Biochemist: The surface this antibody Fv covers is a largely helical patch, with flanking loops, on a DUF4880 domain-containing protein from Burkholderiales.

The target is: MTASPDEDPVWDAAWTWVQREFDRETFDEAARAELAAWLQADPLHRQRHEEAAQLWRLAGRVPRRTDDGDGHS

The starting Fv is: VH: EVQLVQSGAEVKKPGESLKISCKGSGYYFTRGAVGWVRQMPGKGLEWMGMIFPSMSLIYYSEKFKVQVTISADKSISTAYLQWSSLKASDTAMYYCARFPDSDVPYFDYWGQGTLVTVSS VL: DIVMTQTPLSLSVTPGQPASISCRSSQSLVDSDGYTYLHWYLQKPGQSPQLLIYEGSKRFSGVPDRFSGSGSGTDFTLKISRVEAEDVGVYYCMQSLDTIFTFGQGTKVEIK

Structural biologist: Every structure and outcome here comes from computation, not from an assay. Numbering is sequential along each chain. We call binder residues heavy or light; all others are the target's.

Biochemist: Heavy Ser54 rests against the target's Trp15. What does S54K do to binding?

Structural biologist: Predicted binding is about unchanged, so the start remains the incumbent, our best so far. Lysine adds Trp11 contact and a salt bridge to Asp12, and the light chain engages Arg61 in a shifted pose. These gains leave the tie unexplained.

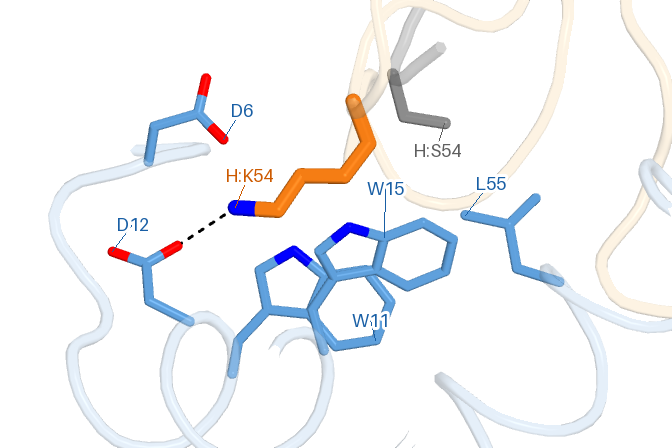
Heavy S54K near Trp11, Asp12 and Trp15, with the old side chain gray, the new one orange and target residues blue. These views use one predicted model apiece and draw its polar contacts as dashes; a bond that most other predictions lack is treated as absent in the text.

Biochemist: Heavy Asp101 touches and hydrogen-bonds to Gln54 and Leu55. What is your estimate for D101N?

Structural biologist: It strengthens binding, by this estimate, and becomes the incumbent. The pose adjusts, and asparagine hydrogen-bonds to the backbones of Glu51 and Leu55. Removing a negative charge near Glu51 probably helps.

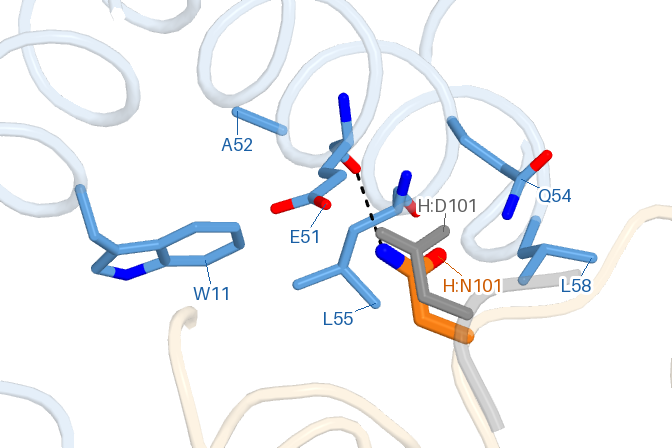
Heavy D101N beside Glu51, Gln54 and Leu55.

Biochemist: Would heavy S54E, replacing the serine on Trp15, hold the target more firmly?

Structural biologist: No, about as firmly in the prediction. Glutamate hydrogen-bonds to Trp11 and touches Trp15 and Leu55, but repulsion from Asp12 may cancel the benefit.

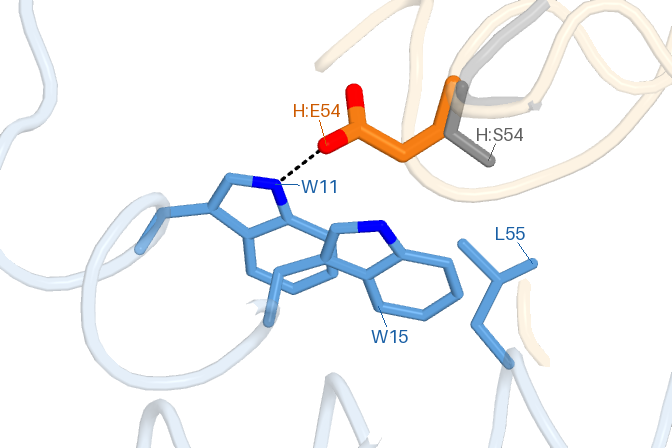
Heavy S54E near Trp11, Trp15 and Leu55, with the old binder overlaid on the new pose.

Biochemist: Heavy Arg31 forms a salt bridge with Asp8 and lies against Trp11, close to the similarly charged Arg48. Does R31Y damage the interface?

Structural biologist: Yes, binding is predicted to suffer. Tyrosine keeps the Trp11 contact and hydrogen-bonds to Asp8 and Arg48, which apparently cannot replace the salt bridge.

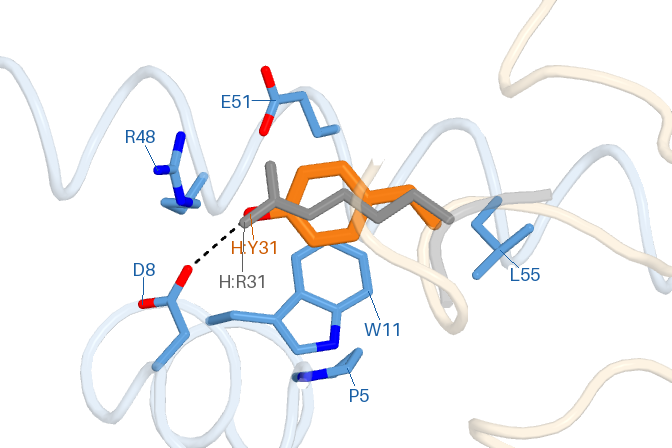
Heavy R31Y among Asp8, Trp11 and Arg48.

Biochemist: In the incumbent, heavy Tyr28 contacts Ser4 and Pro5. What follows from Y28V?

Structural biologist: Modelled binding weakens. Valine meets Glu7 and Asp8 instead, and the pose moves. Despite new bonds elsewhere, heavy Phe52 and heavy Asn101 lose some packing against the helix, which may be the cost.

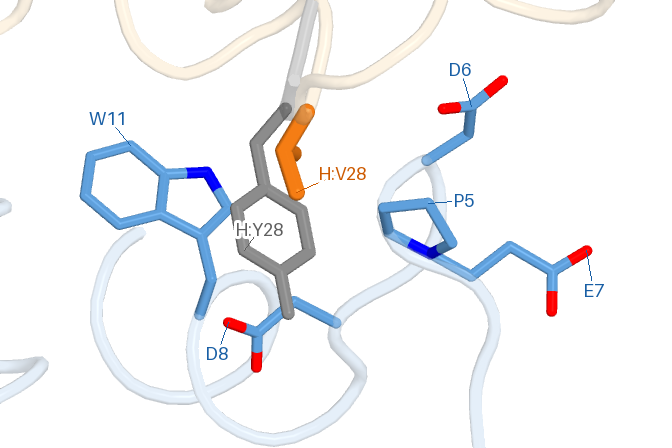
Heavy Y28V near Pro5, Glu7 and Asp8, with the old binder overlaid on the new pose.

Biochemist: Does heavy S54D, at the serine touching Trp15, strengthen, weaken or preserve binding?

Structural biologist: It weakens it, by this estimate. Aspartate only grazes Trp11 and Trp15. Shorter than glutamate, it probably brings negative charge without the compensating contacts.

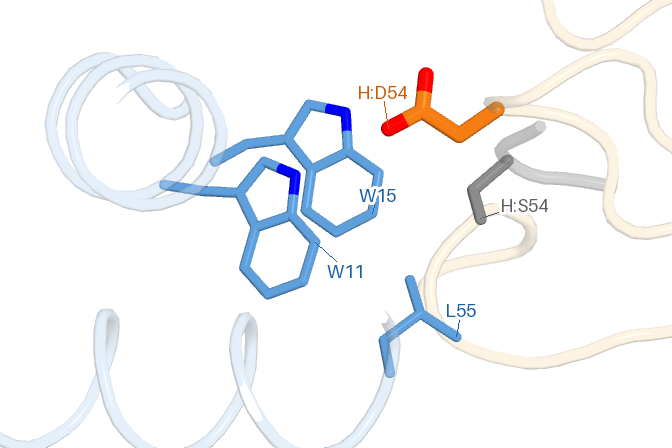
Heavy S54D beside Trp11, Trp15 and Leu55.

Biochemist: Heavy Asn101 bonds to the Glu51 and Leu55 backbones. Would the N101L mutant grip more firmly?

Structural biologist: No, its predicted grip is similar. Leucine fits against those same residues, so nonpolar packing seems to make up for the lost hydrogen bonds.

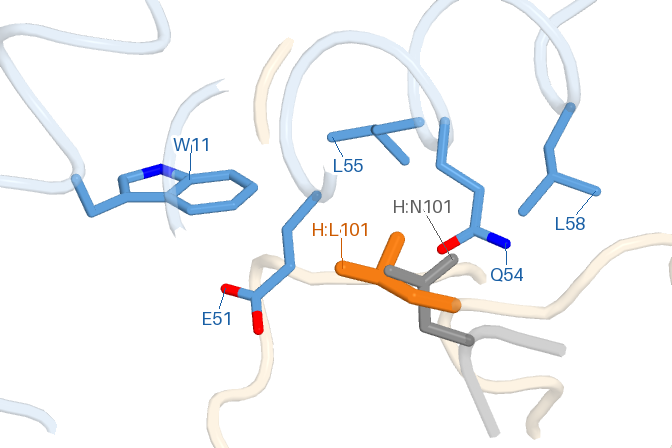
Heavy N101L beside Glu51, Gln54 and Leu55.

Biochemist: Does heavy R31S, replacing the arginine on Asp8 and Trp11, harm the interface?

Structural biologist: Yes, predicted binding suffers greatly, and no reliable pose emerges. Serine is presumably too short for the packing, and it has no charge to pair with Asp8.

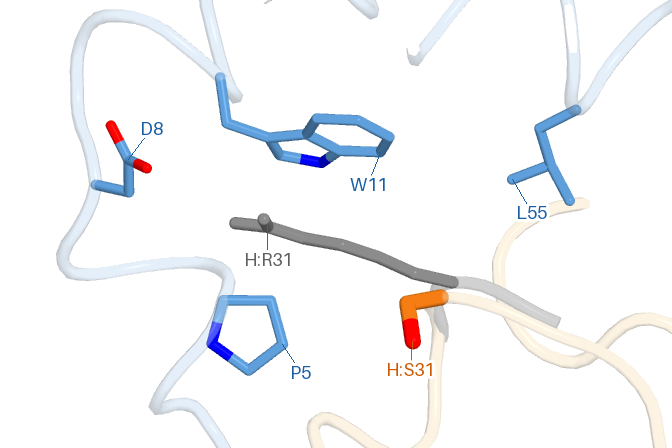
Heavy R31S near Asp8 and Trp11, with the mutant overlaid on the earlier design's pose.

Biochemist: What happens when heavy S54W replaces the small serine on Trp15 with a large aromatic?

Structural biologist: Computed binding stays about level. Tryptophan contacts Trp11, Trp15 and Leu55, and the light chain gains bonds to Arg61. There seems to be room for bulk, but no clear reward.

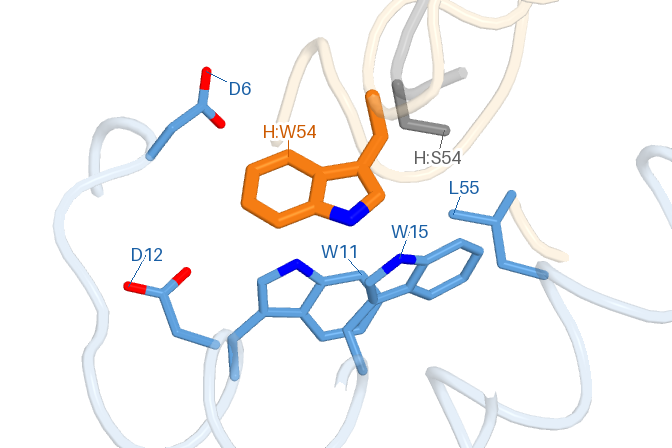
Heavy S54W among Trp11, Trp15 and Leu55.

Biochemist: Heavy R31E reverses the charge of the arginine paired with Asp8. What do you expect?

Structural biologist: Much weaker predicted binding, with no trustworthy placement of the binder. Glutamate would probably repel Asp8, whatever attraction Arg48 offers.

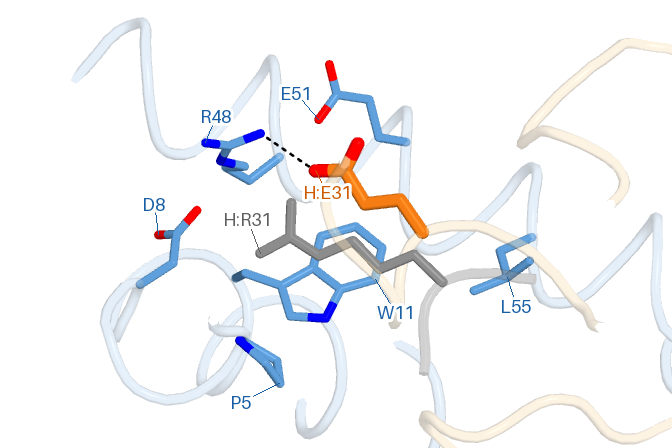
Heavy R31E near Asp8, Trp11 and Arg48.

Biochemist: Heavy Gly32 just brushes Leu55. Would G32F give a firmer hold?

Structural biologist: No, a looser one is predicted. Phenylalanine finds no lasting target contact, and heavy Tyr59 loses its bond to the Ala59 backbone as the pose shifts. The ring may crowd its own loop.

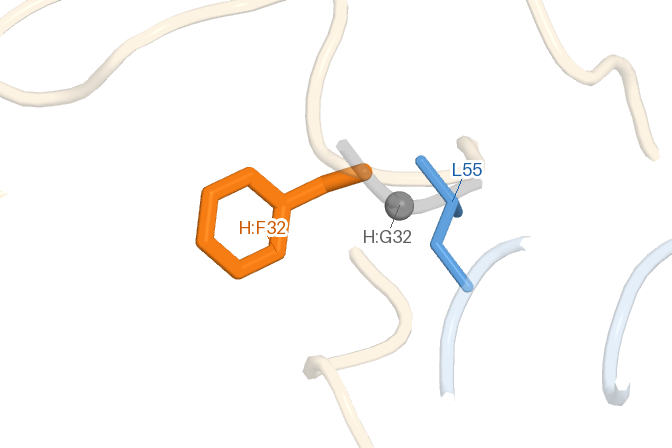
Heavy G32F near Leu55, with the old binder overlaid on the new pose.

Biochemist: Is heavy S54Q, at the serine against Trp15, a damaging change?

Structural biologist: No, it is predicted to benefit binding, and it joins heavy D101N in the incumbent. Glutamine hydrogen-bonds to Trp11 and nestles against Trp11, Trp15 and Leu55, while heavy Thr30 picks up Asp6. It likely offers glutamate's reach without the repulsion.

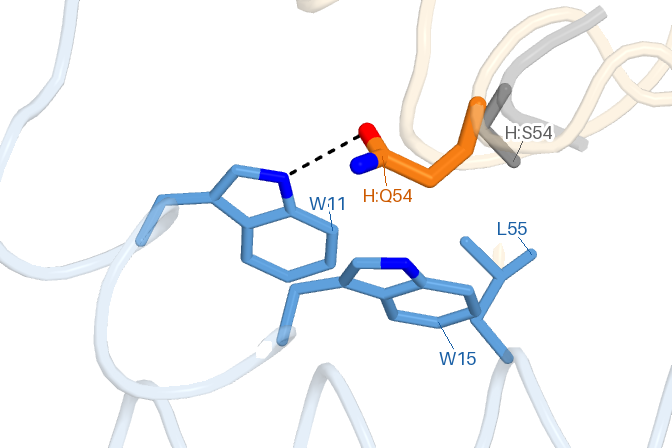
Heavy S54Q among Trp11, Trp15 and Leu55.

Biochemist: The backbone of heavy Phe29 hydrogen-bonds to Asp6. What is the consequence of F29T?

Structural biologist: Predicted binding becomes weaker. Threonine merely skims Ala3 and Pro5, and both that bond and heavy Thr30's contact with Asp6 disappear. The ring may support the loop's shape.

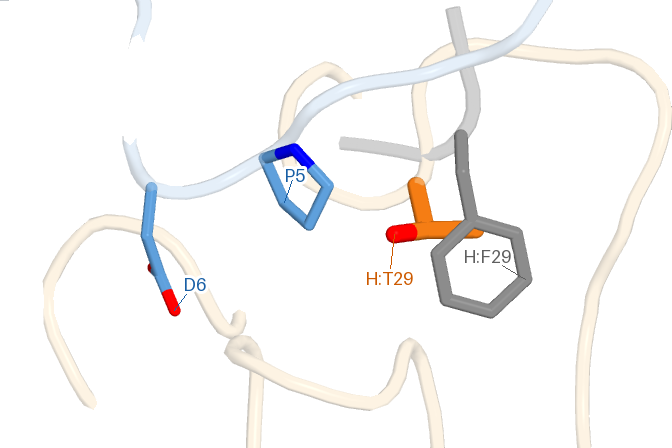
Heavy F29T near Pro5 and Asp6.

Biochemist: How do you rate heavy N101V, replacing the asparagine bonded to Glu51 and Leu55?

Structural biologist: It preserves binding, by this estimate, so asparagine stays. Valine sits against Glu51, Gln54 and Leu55, apparently trading hydrogen bonds for packing as leucine does.

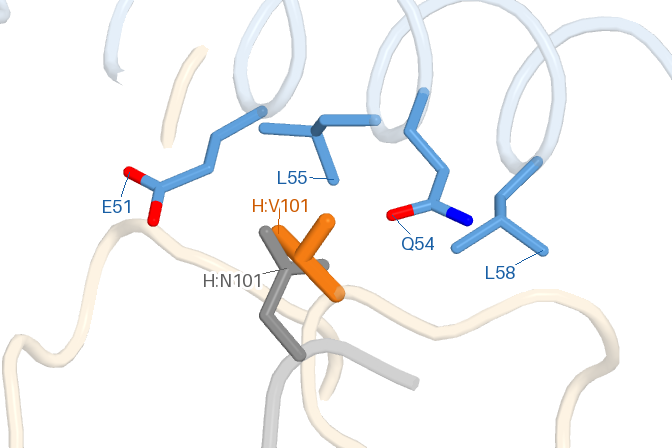
Heavy N101V beside Glu51, Gln54 and Leu55.

Biochemist: Heavy Ser102 hardly reaches Gln54 and Leu58. Would S102D tighten the hold?

Structural biologist: No, the modelled hold is much the same. Aspartate makes equally faint contact, probably too little to matter.

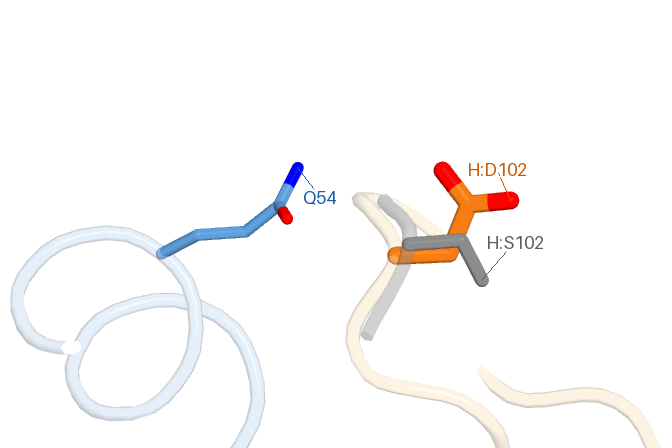
Heavy S102D near Gln54.

Biochemist: Heavy Met55 lies against Trp15 and Ala59. Does M55Y hurt?

Structural biologist: Yes, binding is expected to suffer. Tyrosine keeps Trp15 but loses Ala59, suggesting that flexible methionine spans the two better than a rigid ring.

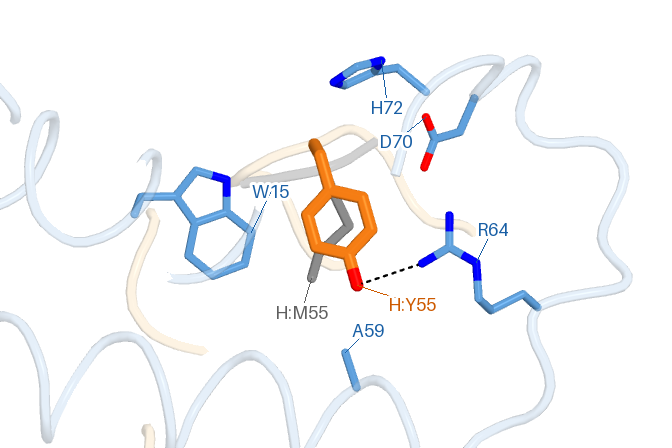
Heavy M55Y near Trp15 and Ala59, with the old binder overlaid on the new pose.

Biochemist: Heavy Asn101 engages Glu51, Gln54 and Leu55. What effect does N101H have?

Structural biologist: Computed binding weakens. The pose shifts and histidine touches only Glu51. Its ring may fit poorly, giving up the Leu55 contact that asparagine, leucine and valine share.

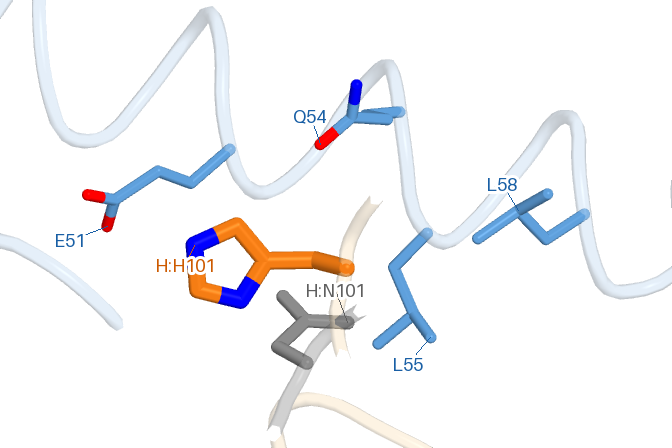
Heavy N101H beside Glu51, Gln54 and Leu55.

Biochemist: Light Thr99 has no consistent contact with the target. Does T99N strengthen, weaken or preserve binding?

Structural biologist: It strengthens predicted binding and is carried forward. Asparagine hydrogen-bonds to the backbones of Leu58 and Ala59, and lies against Arg61 with a bond between their backbones. Light Leu97 also gains a bond to Arg61, though heavy Phe99 leaves Leu58. The longer amide probably anchors the point where helix gives way to loop.

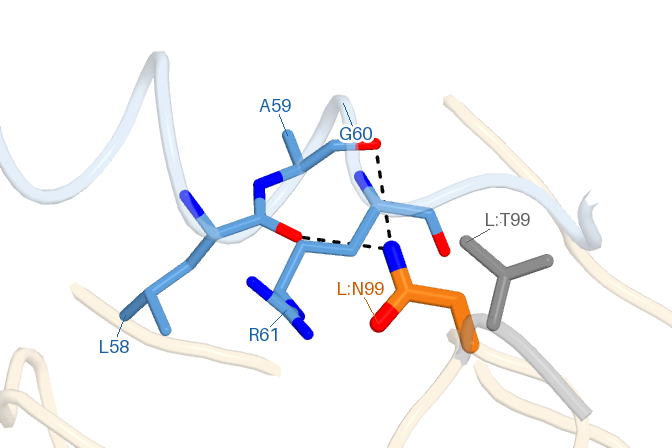
Light T99N near Leu58, Ala59 and Arg61, with the old binder overlaid on the new pose.

Biochemist: Which mutant ranks best overall?

Structural biologist: The one combining heavy S54Q/D101N with light T99N. Its predicted binding is far better than the start's, and its interface is modelled with confidence.

Its sequence is: VH: EVQLVQSGAEVKKPGESLKISCKGSGYYFTRGAVGWVRQMPGKGLEWMGMIFPQMSLIYYSEKFKVQVTISADKSISTAYLQWSSLKASDTAMYYCARFPNSDVPYFDYWGQGTLVTVSS VL: DIVMTQTPLSLSVTPGQPASISCRSSQSLVDSDGYTYLHWYLQKPGQSPQLLIYEGSKRFSGVPDRFSGSGSGTDFTLKISRVEAEDVGVYYCMQSLDNIFTFGQGTKVEIK

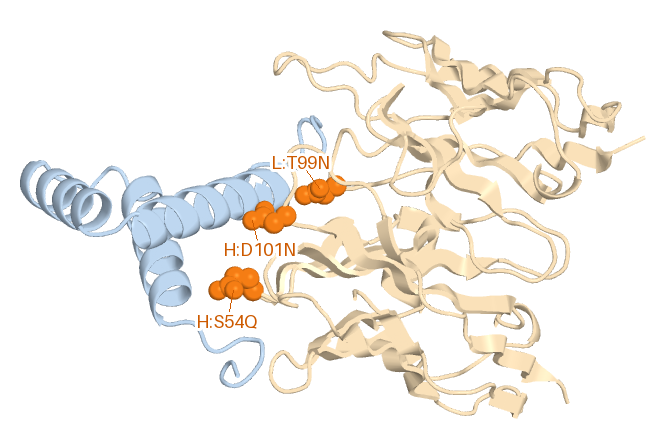
The whole final complex, with the target pale blue, the binder pale orange and side chains that differ from the start as orange spheres.

Biochemist: So what does this target want from a binder?

Structural biologist: The predictions favor arginine at heavy 31, pairing with Asp8 and covering Trp11. They also favor neutral amides: glutamine at heavy 54 to reach Trp11, and asparagine at heavy 101 and light 99 to bond to the target's backbone. Leucine or valine serves about as well at heavy 101.

Around these, heavy Phe52, heavy Met55 and heavy Pro105 cover the nonpolar patch of Trp15, Leu55, Leu58 and Ala59. Light Asp31 and light Asp33 pair with Arg61, although no mutant tests them.

The predictions disfavor giving up heavy Arg31 above all. They also argue against aspartate at heavy 54 or 101, against trimming the aromatics at heavy 28 and 29, and against the rings tried at heavy 32, 55 and 101. Extra contacts alone do not ensure better predicted binding; charge and shape must also suit the site.